Nanobody design against the SDC25 SH3 domain

The target is the SH3 domain of the guanine nucleotide exchange factor SDC25 from Saccharomyces cerevisiae: QPIDVVECTYQYFTKSQNKLSLRVGDLIYVLTKGSNGWWDGVLIRHSANNNNNSLILDRGWFPPSFTRSILN

The starting nanobody, numbered sequentially rather than by an antibody scheme, is: QVQLVESGGGSVQAGGSLRLSCAASGTISNIILMGWFRQAPGKEREGVAALLTLVDRTYYADSVKGRFTVSLDNAKNTVYLQMNSLKPEDTALYYCAATSLSGTRFTFTGEPDYWGQGTQVTVSA

Backbone model:
């Protein structure tokens, strides 16, 4: 069960395999808010290619300051 | 385990409407994405419509935008596909599908975790 749902508001690029690269508009289902300030979550990204409901899911750590909560 | 049971398929003339239903049961609390795929004879299976279960976000294939609407009834754990202005090219076997939050890494266009048996939609000219 996610504890928050956030939307990326500012691009973040990384090559680390355990971290998420974020594009504006990405959604992340937050699993853990780490004590070091990084959050762990599942990224959900809508692919622009072909638009046949191609959704990308990826899991990793991300900087929450690049996001805003959209969970009620 | 999650079980998905589709209903509502059938035959209709072009311009008509059908409403598909997909009832979900089992350990459904971890489902984060539900949607519909279809496969026409001689073609690969394609995504039609999907929704996120925790926030108000829906996604549609370009070929169905404005004609199809996906929705979720949380009280019944049932996802619907309202299909209006049907065309012969919508003829296909339609599958309900679901993706759970399992905590493992997923790659792009990964297959849904759960599939229904499919329900046939046939649209006559």
């Amino acid at each position: 069960q996610p504890i928050d749902v956030v939307e990326c508001t500012y691009q973040y690029f990384t090559k680390s395999q355990n971290k998420l690269s974020l594009r504006v508009g990405d959604l992340i289902y937050v699993l853990t808010k780490g004590s070091n300030g990084w959050w762990d979550g599942v990224l959900i990204r809508h692919s622009a290619n072909n638009n046949n409901n191609s959704l990308i899911l990826d899991r990793g750590w991300f900087p929450p300051s690049f996001t805003r909560s959209i969970l009620n | 385990q999650v079980q998905l049971v589709e209903s509502g398929g059938g035959s209709v003339q072009a311009g008509g409407s059908l409403r598909l239903s997909c009832a979900a049961s089992g350990t459904i609390s971890n489902i984060i994405l539900m949607g519909w795929f279809r496969q026409a004879p001689g073609k690969e299976r394609e995504g039609v419509a999907a929704l996120l279960t925790l926030v108000d976000r829906t996604y549609y294939a370009d070929s169905v935008k404005g004609r199809f609407t996906v929705s979720l009834d949380n009280a019944k754990n049932t996802v619907y596909l309202q299909m209006n202005s049907l065309k012969p090219e919508d003829t296909a076997l339609y599958y309900c599908a679901a993706t759970s939050l399992s905590g493992t890494r997923f790659t792009f266009t990964g297959e849904p975790d759960y599939w229904g048996q499919g329900t046939q939609v046939t649209v006559s000219a």

All structures and binding changes described here are computational predictions, not experimental observations.

Round 1. The Y59W variant's affinity is estimated to be close to that of the starting design, which is kept. In the binder's CDR2, Y59 rests against target H46 and L55. Tryptophan offers a broader aromatic face, but the variant has no reliable modelled pose, so its contacts are unknown.

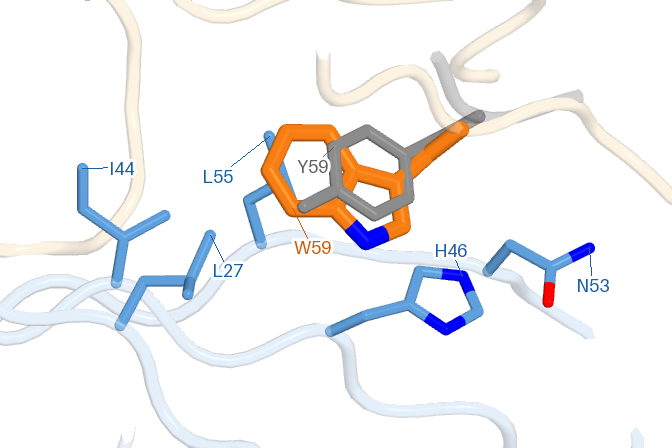
Y59W near target H46 and L55, with the old side chain in gray, the new one in orange and target residues in blue. In every panel, a dashed line is a polar contact in that particular model; a bond that most other predictions lack is treated as absent in the text.

Round 2. F106W versus the best design so far: the two are predicted to bind about equally, and the mutation is not retained. In CDR3, F106 lies against target L57, whereas tryptophan only grazes I56 and L57. The larger ring apparently finds no extra surface to bury.

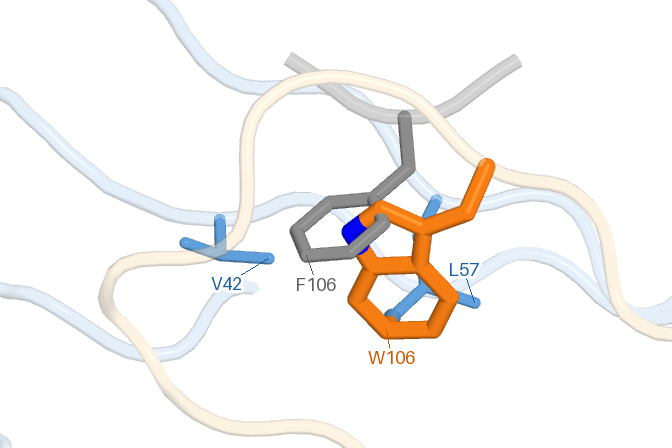
F106W with target V42 and L57.

Round 3. Per the model, L54G+D56E probably impairs recognition of the target, and the pair is dropped. In CDR2, L54 touches target P2, while D56 has no lasting contact. Glycine removes a hydrophobic side chain and loosens the backbone, a plausible cost, but there is no dependable pose and the two mutations cannot be separated.

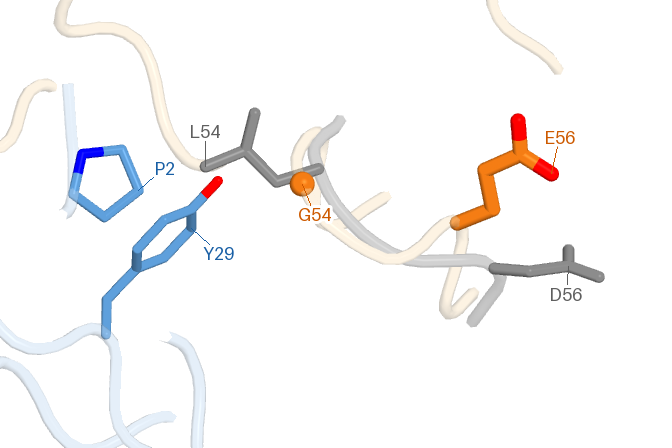
L54G+D56E with target P2 and Y29.

Round 4. The T99V+L101I variant's affinity is estimated to be higher than that of the best design so far, and both CDR3 mutations carry forward. T99 only brushes target L57; valine, with a methyl in place of the hydroxyl, settles against it. I101 keeps the leucine's contacts with target P2 and L31 and adds Y29 and V42. Elsewhere, binder L52 and the T53 backbone engage target Y29, and binder N30 hydrogen-bonds to the backbone of target Q1. Both new side chains suit a nonpolar surface, and neither can be credited alone.

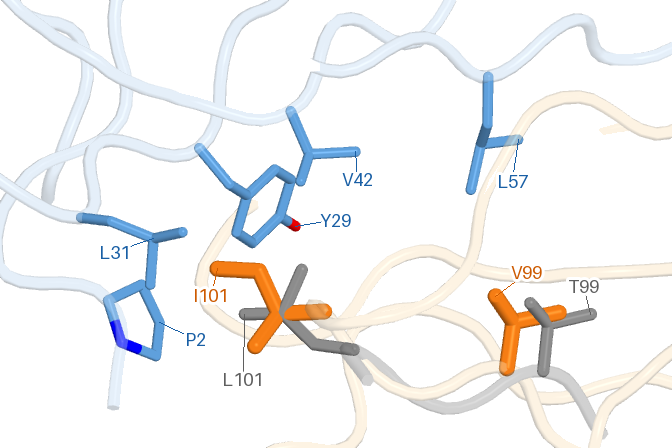
T99V+L101I with target P2, Y29, L31, V42 and L57.

Round 5. L54K+V55D+R57H+T107Q versus the best design so far: the variant is predicted to bind far more weakly and is discarded. Binder L54 now sits among target P2, V5, Y29 and L71, V55 meets V5 and I70, and R57 lies along L27; T107 has no steady partner. No trustworthy pose emerges, but placing two charges on this hydrophobic patch is a likely penalty, since both would have to give up water.

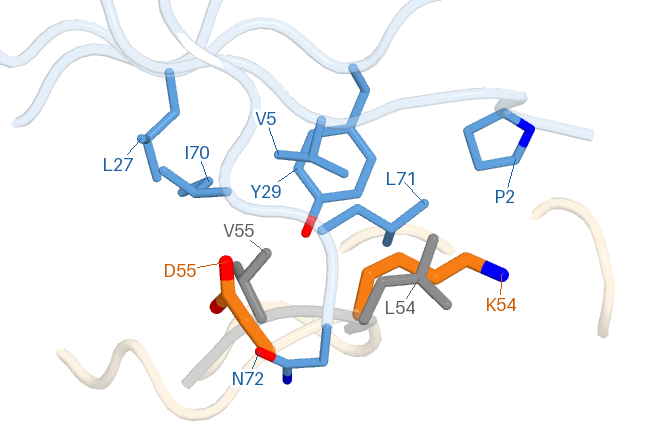
L54K+V55D, laid onto the earlier design's pose, with target P2, V5, Y29, I70 and L71.

Round 6. Per the model, L54R+Y59H+I101Y+F106L probably impairs recognition severely, and none of it is kept. All the replaced residues touch the target: L54 and I101 on the surface around P2 and Y29, Y59 at H46 and L55, and F106 at L57. Arginine brings charge to a nonpolar site and tyrosine may crowd the space that isoleucine fills, but without a credible pose these remain guesses.

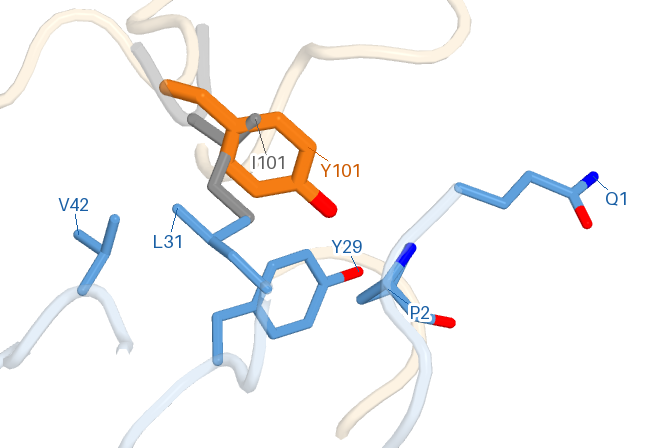
I101Y with target P2, Y29, L31 and V42.

Round 7. The L52I variant's affinity is estimated to be lower than that of the best design so far, so leucine stays. In CDR2, L52 contacts target Y29 and I44. Isoleucine is just as large and about as hydrophobic, which points to shape: branching next to the backbone may fit poorly here. The variant's pose is too uncertain to confirm this.

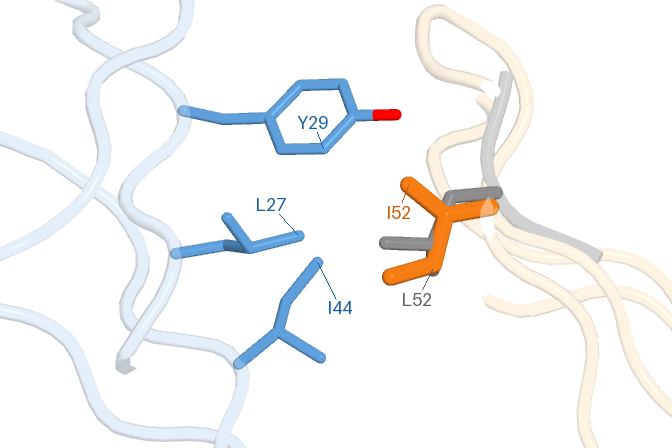
L52I with target L27, Y29 and I44.

Round 8. T53W+L54V+R105Y+T107M versus the best design so far: the variant is predicted to bind more weakly and is set aside. Binder T53 makes a backbone hydrogen bond to target Y29, next to the well-surrounded L54. In CDR3, R105 only skims target D58 and T107 has no stable contact. A bulky tryptophan could disturb CDR2 and valine has less reach than leucine, though no firm pose shows either effect.

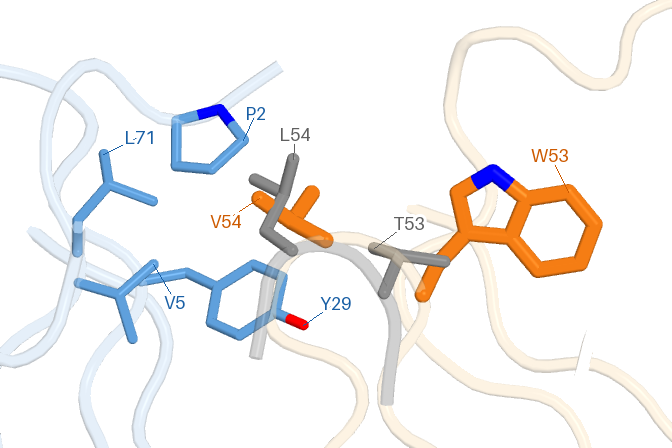
T53W+L54V with target P2, V5, Y29 and L71.

Round 9. Per the model, L54G+T104G+F106R probably impairs recognition, and the best design so far stands. Glycine strips away the side chain that meets target P2, V5, Y29 and L71, while arginine replaces the ring next to target L57 with a charged group. Binder T104 has no regular partner. Lost hydrophobic contact is a reasonable inference, though the variant cannot be placed with confidence.

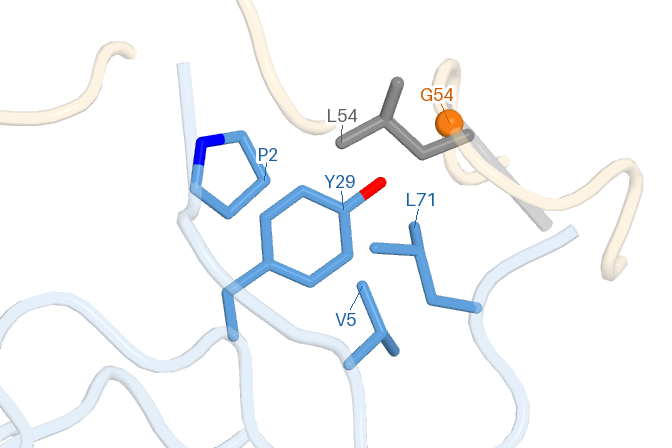
L54G with target P2, V5, Y29 and L71.

Round 10. The L54G+V99T+T107R variant's affinity is estimated to be lower than that of the best design so far, and it is rejected. Besides removing the L54 side chain, it returns a hydroxyl to the spot facing target L57 and adds charge at binder position 107, which had no steady contact. The pose is again unresolved. L54G recurs in variants predicted to be weaker, which suggests that the leucine matters without isolating it.

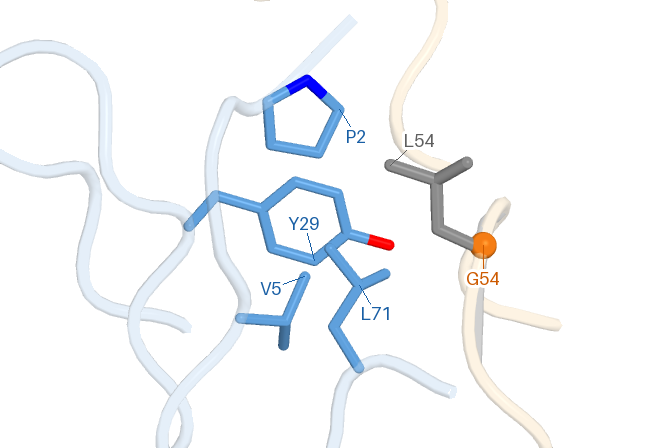
L54G beside target P2, V5, Y29 and L71.

Round 11. F108Y versus the best design so far: the variant is predicted to bind more tightly and takes its place. In CDR3, F108 has no consistent contact, whereas tyrosine leans on target V42 and R59. As the only mutation, it accounts for the gain. A ring with a polar tip may suit a site where a hydrophobic residue meets a charged one, although no hydrogen bond from the hydroxyl is evident.

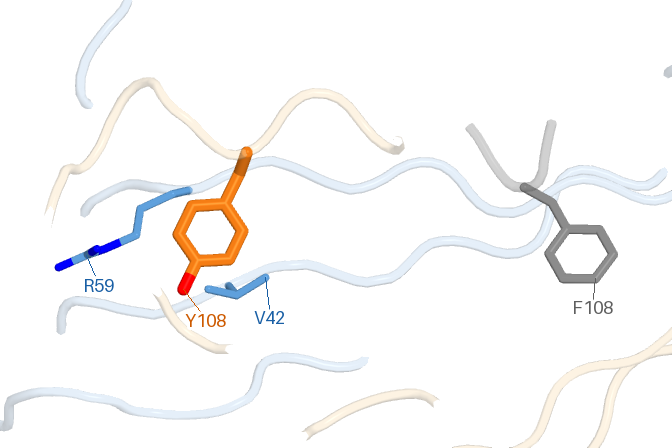
F108Y with target V42 and R59, the old binder laid onto the new pose.

Round 12. Per the model, L54R+G110S probably impairs recognition, and the pair is not adopted. Binder R54 still reaches target P2 and L71 but loses V5 and Y29. In CDR3, position 110 trades a glancing contact with target L57 for one with L55. Binder I32 gains target I44, while binder Y108 leaves V42. The likeliest cost is that arginine covers the hydrophobic patch less fully than leucine.

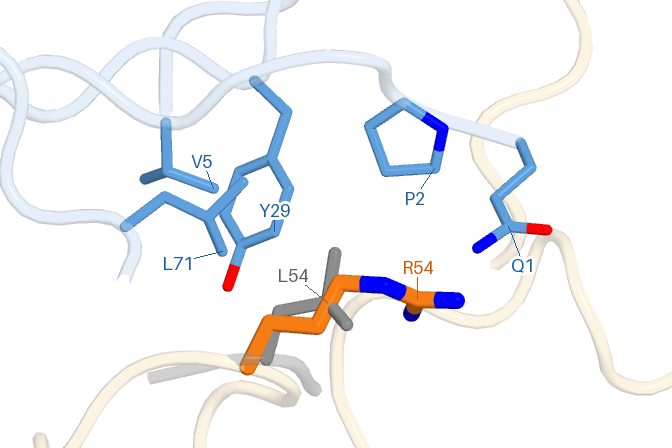
L54R with target P2, V5, Y29 and L71.

Round 13. The I28T+L33Y+Y59W+G110S variant's affinity is estimated to be higher than that of the best design so far, and the whole set carries forward. In CDR1, L33 touches only target L55; tyrosine also covers I44 and H46 and hydrogen-bonds to H46. Binder W59 keeps target H46 and exchanges L55 for N53, S110 grazes L55, and T28 has no steady contact. The pose shifts: binder I32 gains target I44 and a backbone hydrogen bond to Y29, and binder E44 bonds to target N52. Binder N30, L52 and Y60 lose their links to target Q1, Y29 and N53, respectively. L33Y is a plausible driver, since Y59W alone made little difference earlier, but it is not isolated.

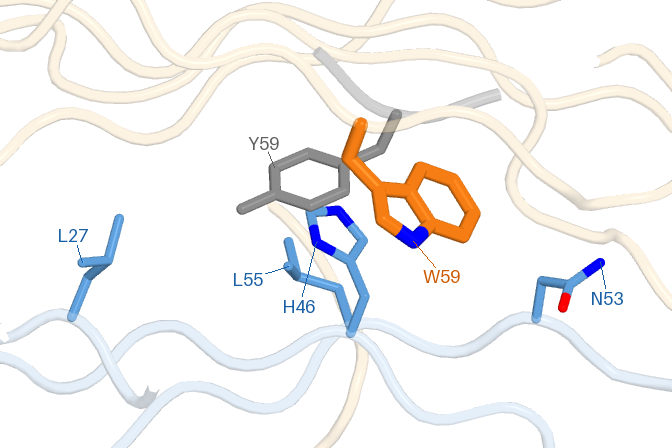
Y59W with target L27, H46, N53 and L55.

Round 14. L52F+F106I+Y108F versus the best design so far: the variant is predicted to bind more tightly and becomes the new reference. Binder F52 keeps target I44 and extends to L27, as a larger flat side chain can. CDR3 contacts shrink: I106 retains target V42 but gives up L57 and R59, and position 108, now beside target I56 and D58, keeps only D58. The gain may come from F52, and the contacts do not explain any benefit from the other mutations. The tyrosine from round 11 appears dispensable in this setting.

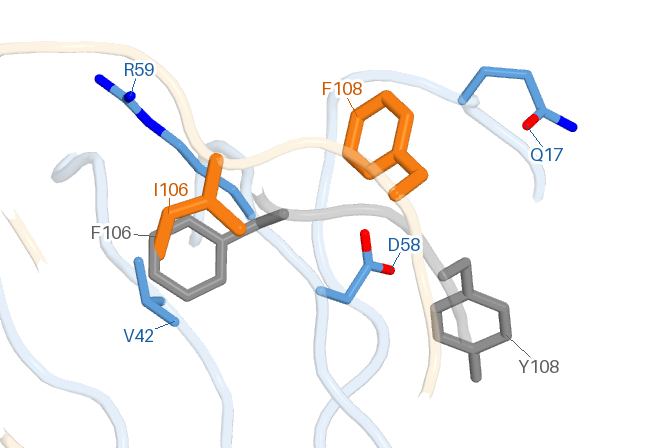
F106I+Y108F with target V42, D58 and R59, the old binder laid onto the new pose.

Round 15. Per the model, N30G+Y33H+F52L+D56Q probably impairs recognition greatly, and the variant is dropped. Binder H33 preserves the tyrosine's partners, including the hydrogen bond to target H46, and L52 touches target L27, Y29 and I44. G30 and Q56 lose faint contacts with target Q1 and N72. Elsewhere, binder V55 and R57 gain target L71 and I70, but L54 loses its backbone bond to N72, and I101 and I106 both leave V42. Smaller side chains at 33 and 52 may bury less surface, though the contacts only partly explain so large a fall.

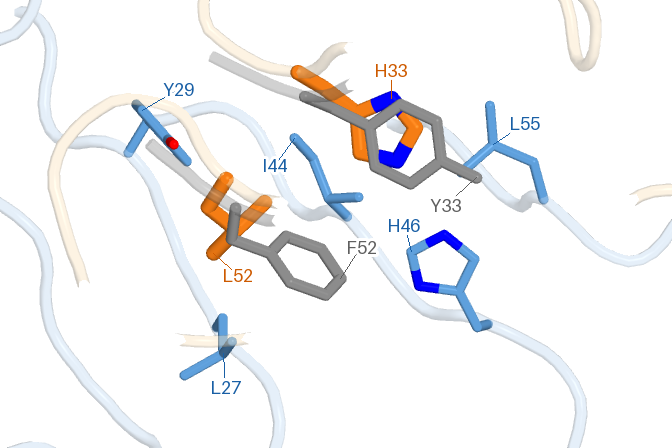
Y33H+F52L with target L27, Y29, I44, H46 and L55.

Round 16. The V99P variant's affinity is estimated to be far lower than that of the best design so far, so valine remains. Proline still meets target L57, but binder F108 parts from target D58 and binder P112 from target L55. Proline restricts the backbone and lacks an amide hydrogen, so it probably distorts the base of CDR3 and displaces residues further along the loop.

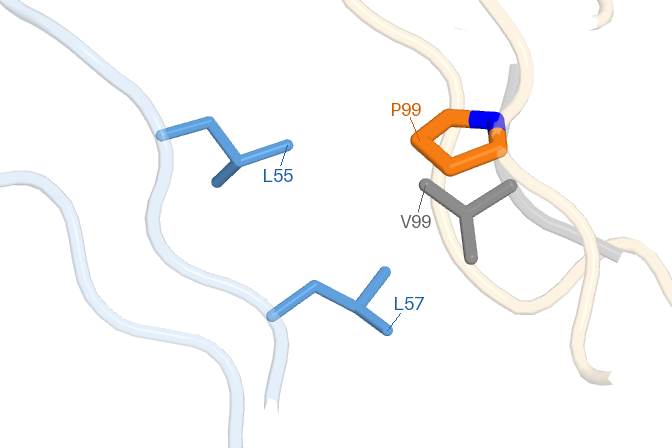
V99P with target L55 and L57.

Round 17. F52I+T53I+R57S versus the best design so far: the variant is predicted to bind far more weakly and is not kept. Binder I52 exchanges target L27 for Y29 while holding I44, and I53 loses the backbone hydrogen bond to Y29. S57 touches Y29 but forfeits the arginine's contact with L27 and salt bridge to target E7; relief from the nearby like charge of target R68 evidently does not compensate. The pose shifts, pulling binder I32 off target Y29 and binder Y33 off I44, despite new contacts with target V42, S54 and L57. Weakened CDR2 anchoring is the likely cause.

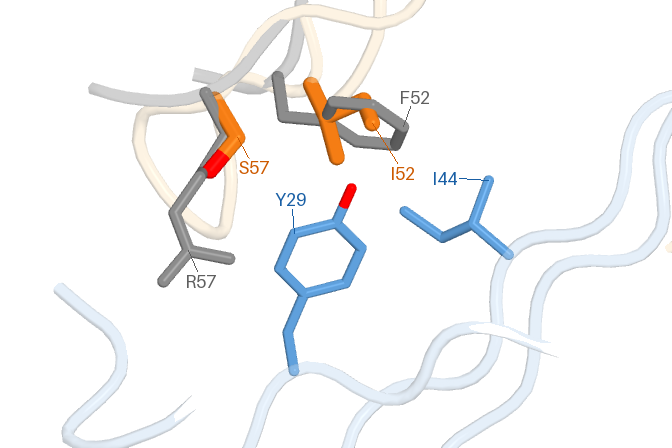
F52I+R57S with target Y29 and I44, the old binder laid onto the new pose.

The best design overall comes from round 14 and carries I28T+L33Y+L52F+Y59W+T99V+L101I+F106I+G110S. It is predicted to bind far better than the start, with moderate confidence in the modelled interface. Its sequence is: QVQLVESGGGSVQAGGSLRLSCAASGTTSNIIYMGWFRQAPGKEREGVAALFTLVDRTWYADSVKGRFTVSLDNAKNTVYLQMNSLKPEDTALYYCAAVSISGTRITFTSEPDYWGQGTQVTVSA

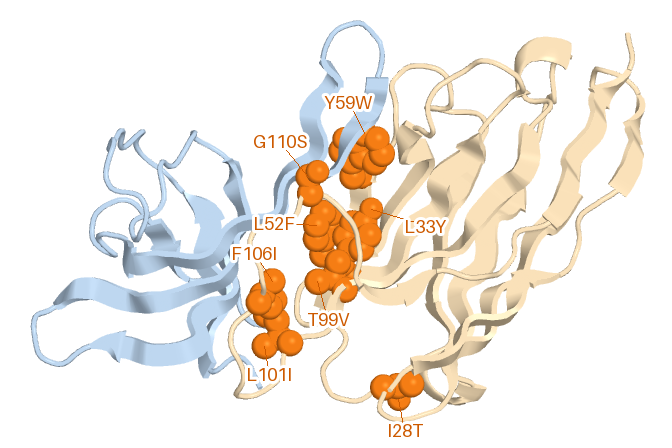
The final complex, with the target in pale blue, the binder in pale orange and side chains that differ from the start as orange spheres.

The predictions favor broad hydrophobic coverage of this target, secured by hydrogen bonds. In CDR2, they favor leucine at 54 against target P2, V5, Y29 and L71, valine at 55 against V5 and I70, and phenylalanine at 52 across L27 and I44. Binder R57 supplies a salt bridge to target E7, and the backbones of binder I32 and T53 bond to target Y29. Around target H46, the preferred design has tyrosine at 33 and a large aromatic at 59. In CDR3, branched nonpolar residues suit position 99, facing target L57, and position 101, facing Y29, L31 and V42. Positions 106 and 108 seem more tolerant, with preferences that may depend on the pose.

The predictions argue against proline at binder position 99 and isoleucine at 52, each tested alone. On evidence from combined mutations only, they also disfavor shortening L54, putting charge at 54 or 55, shrinking the aromatics at 33 and 52, and replacing T53 or R57.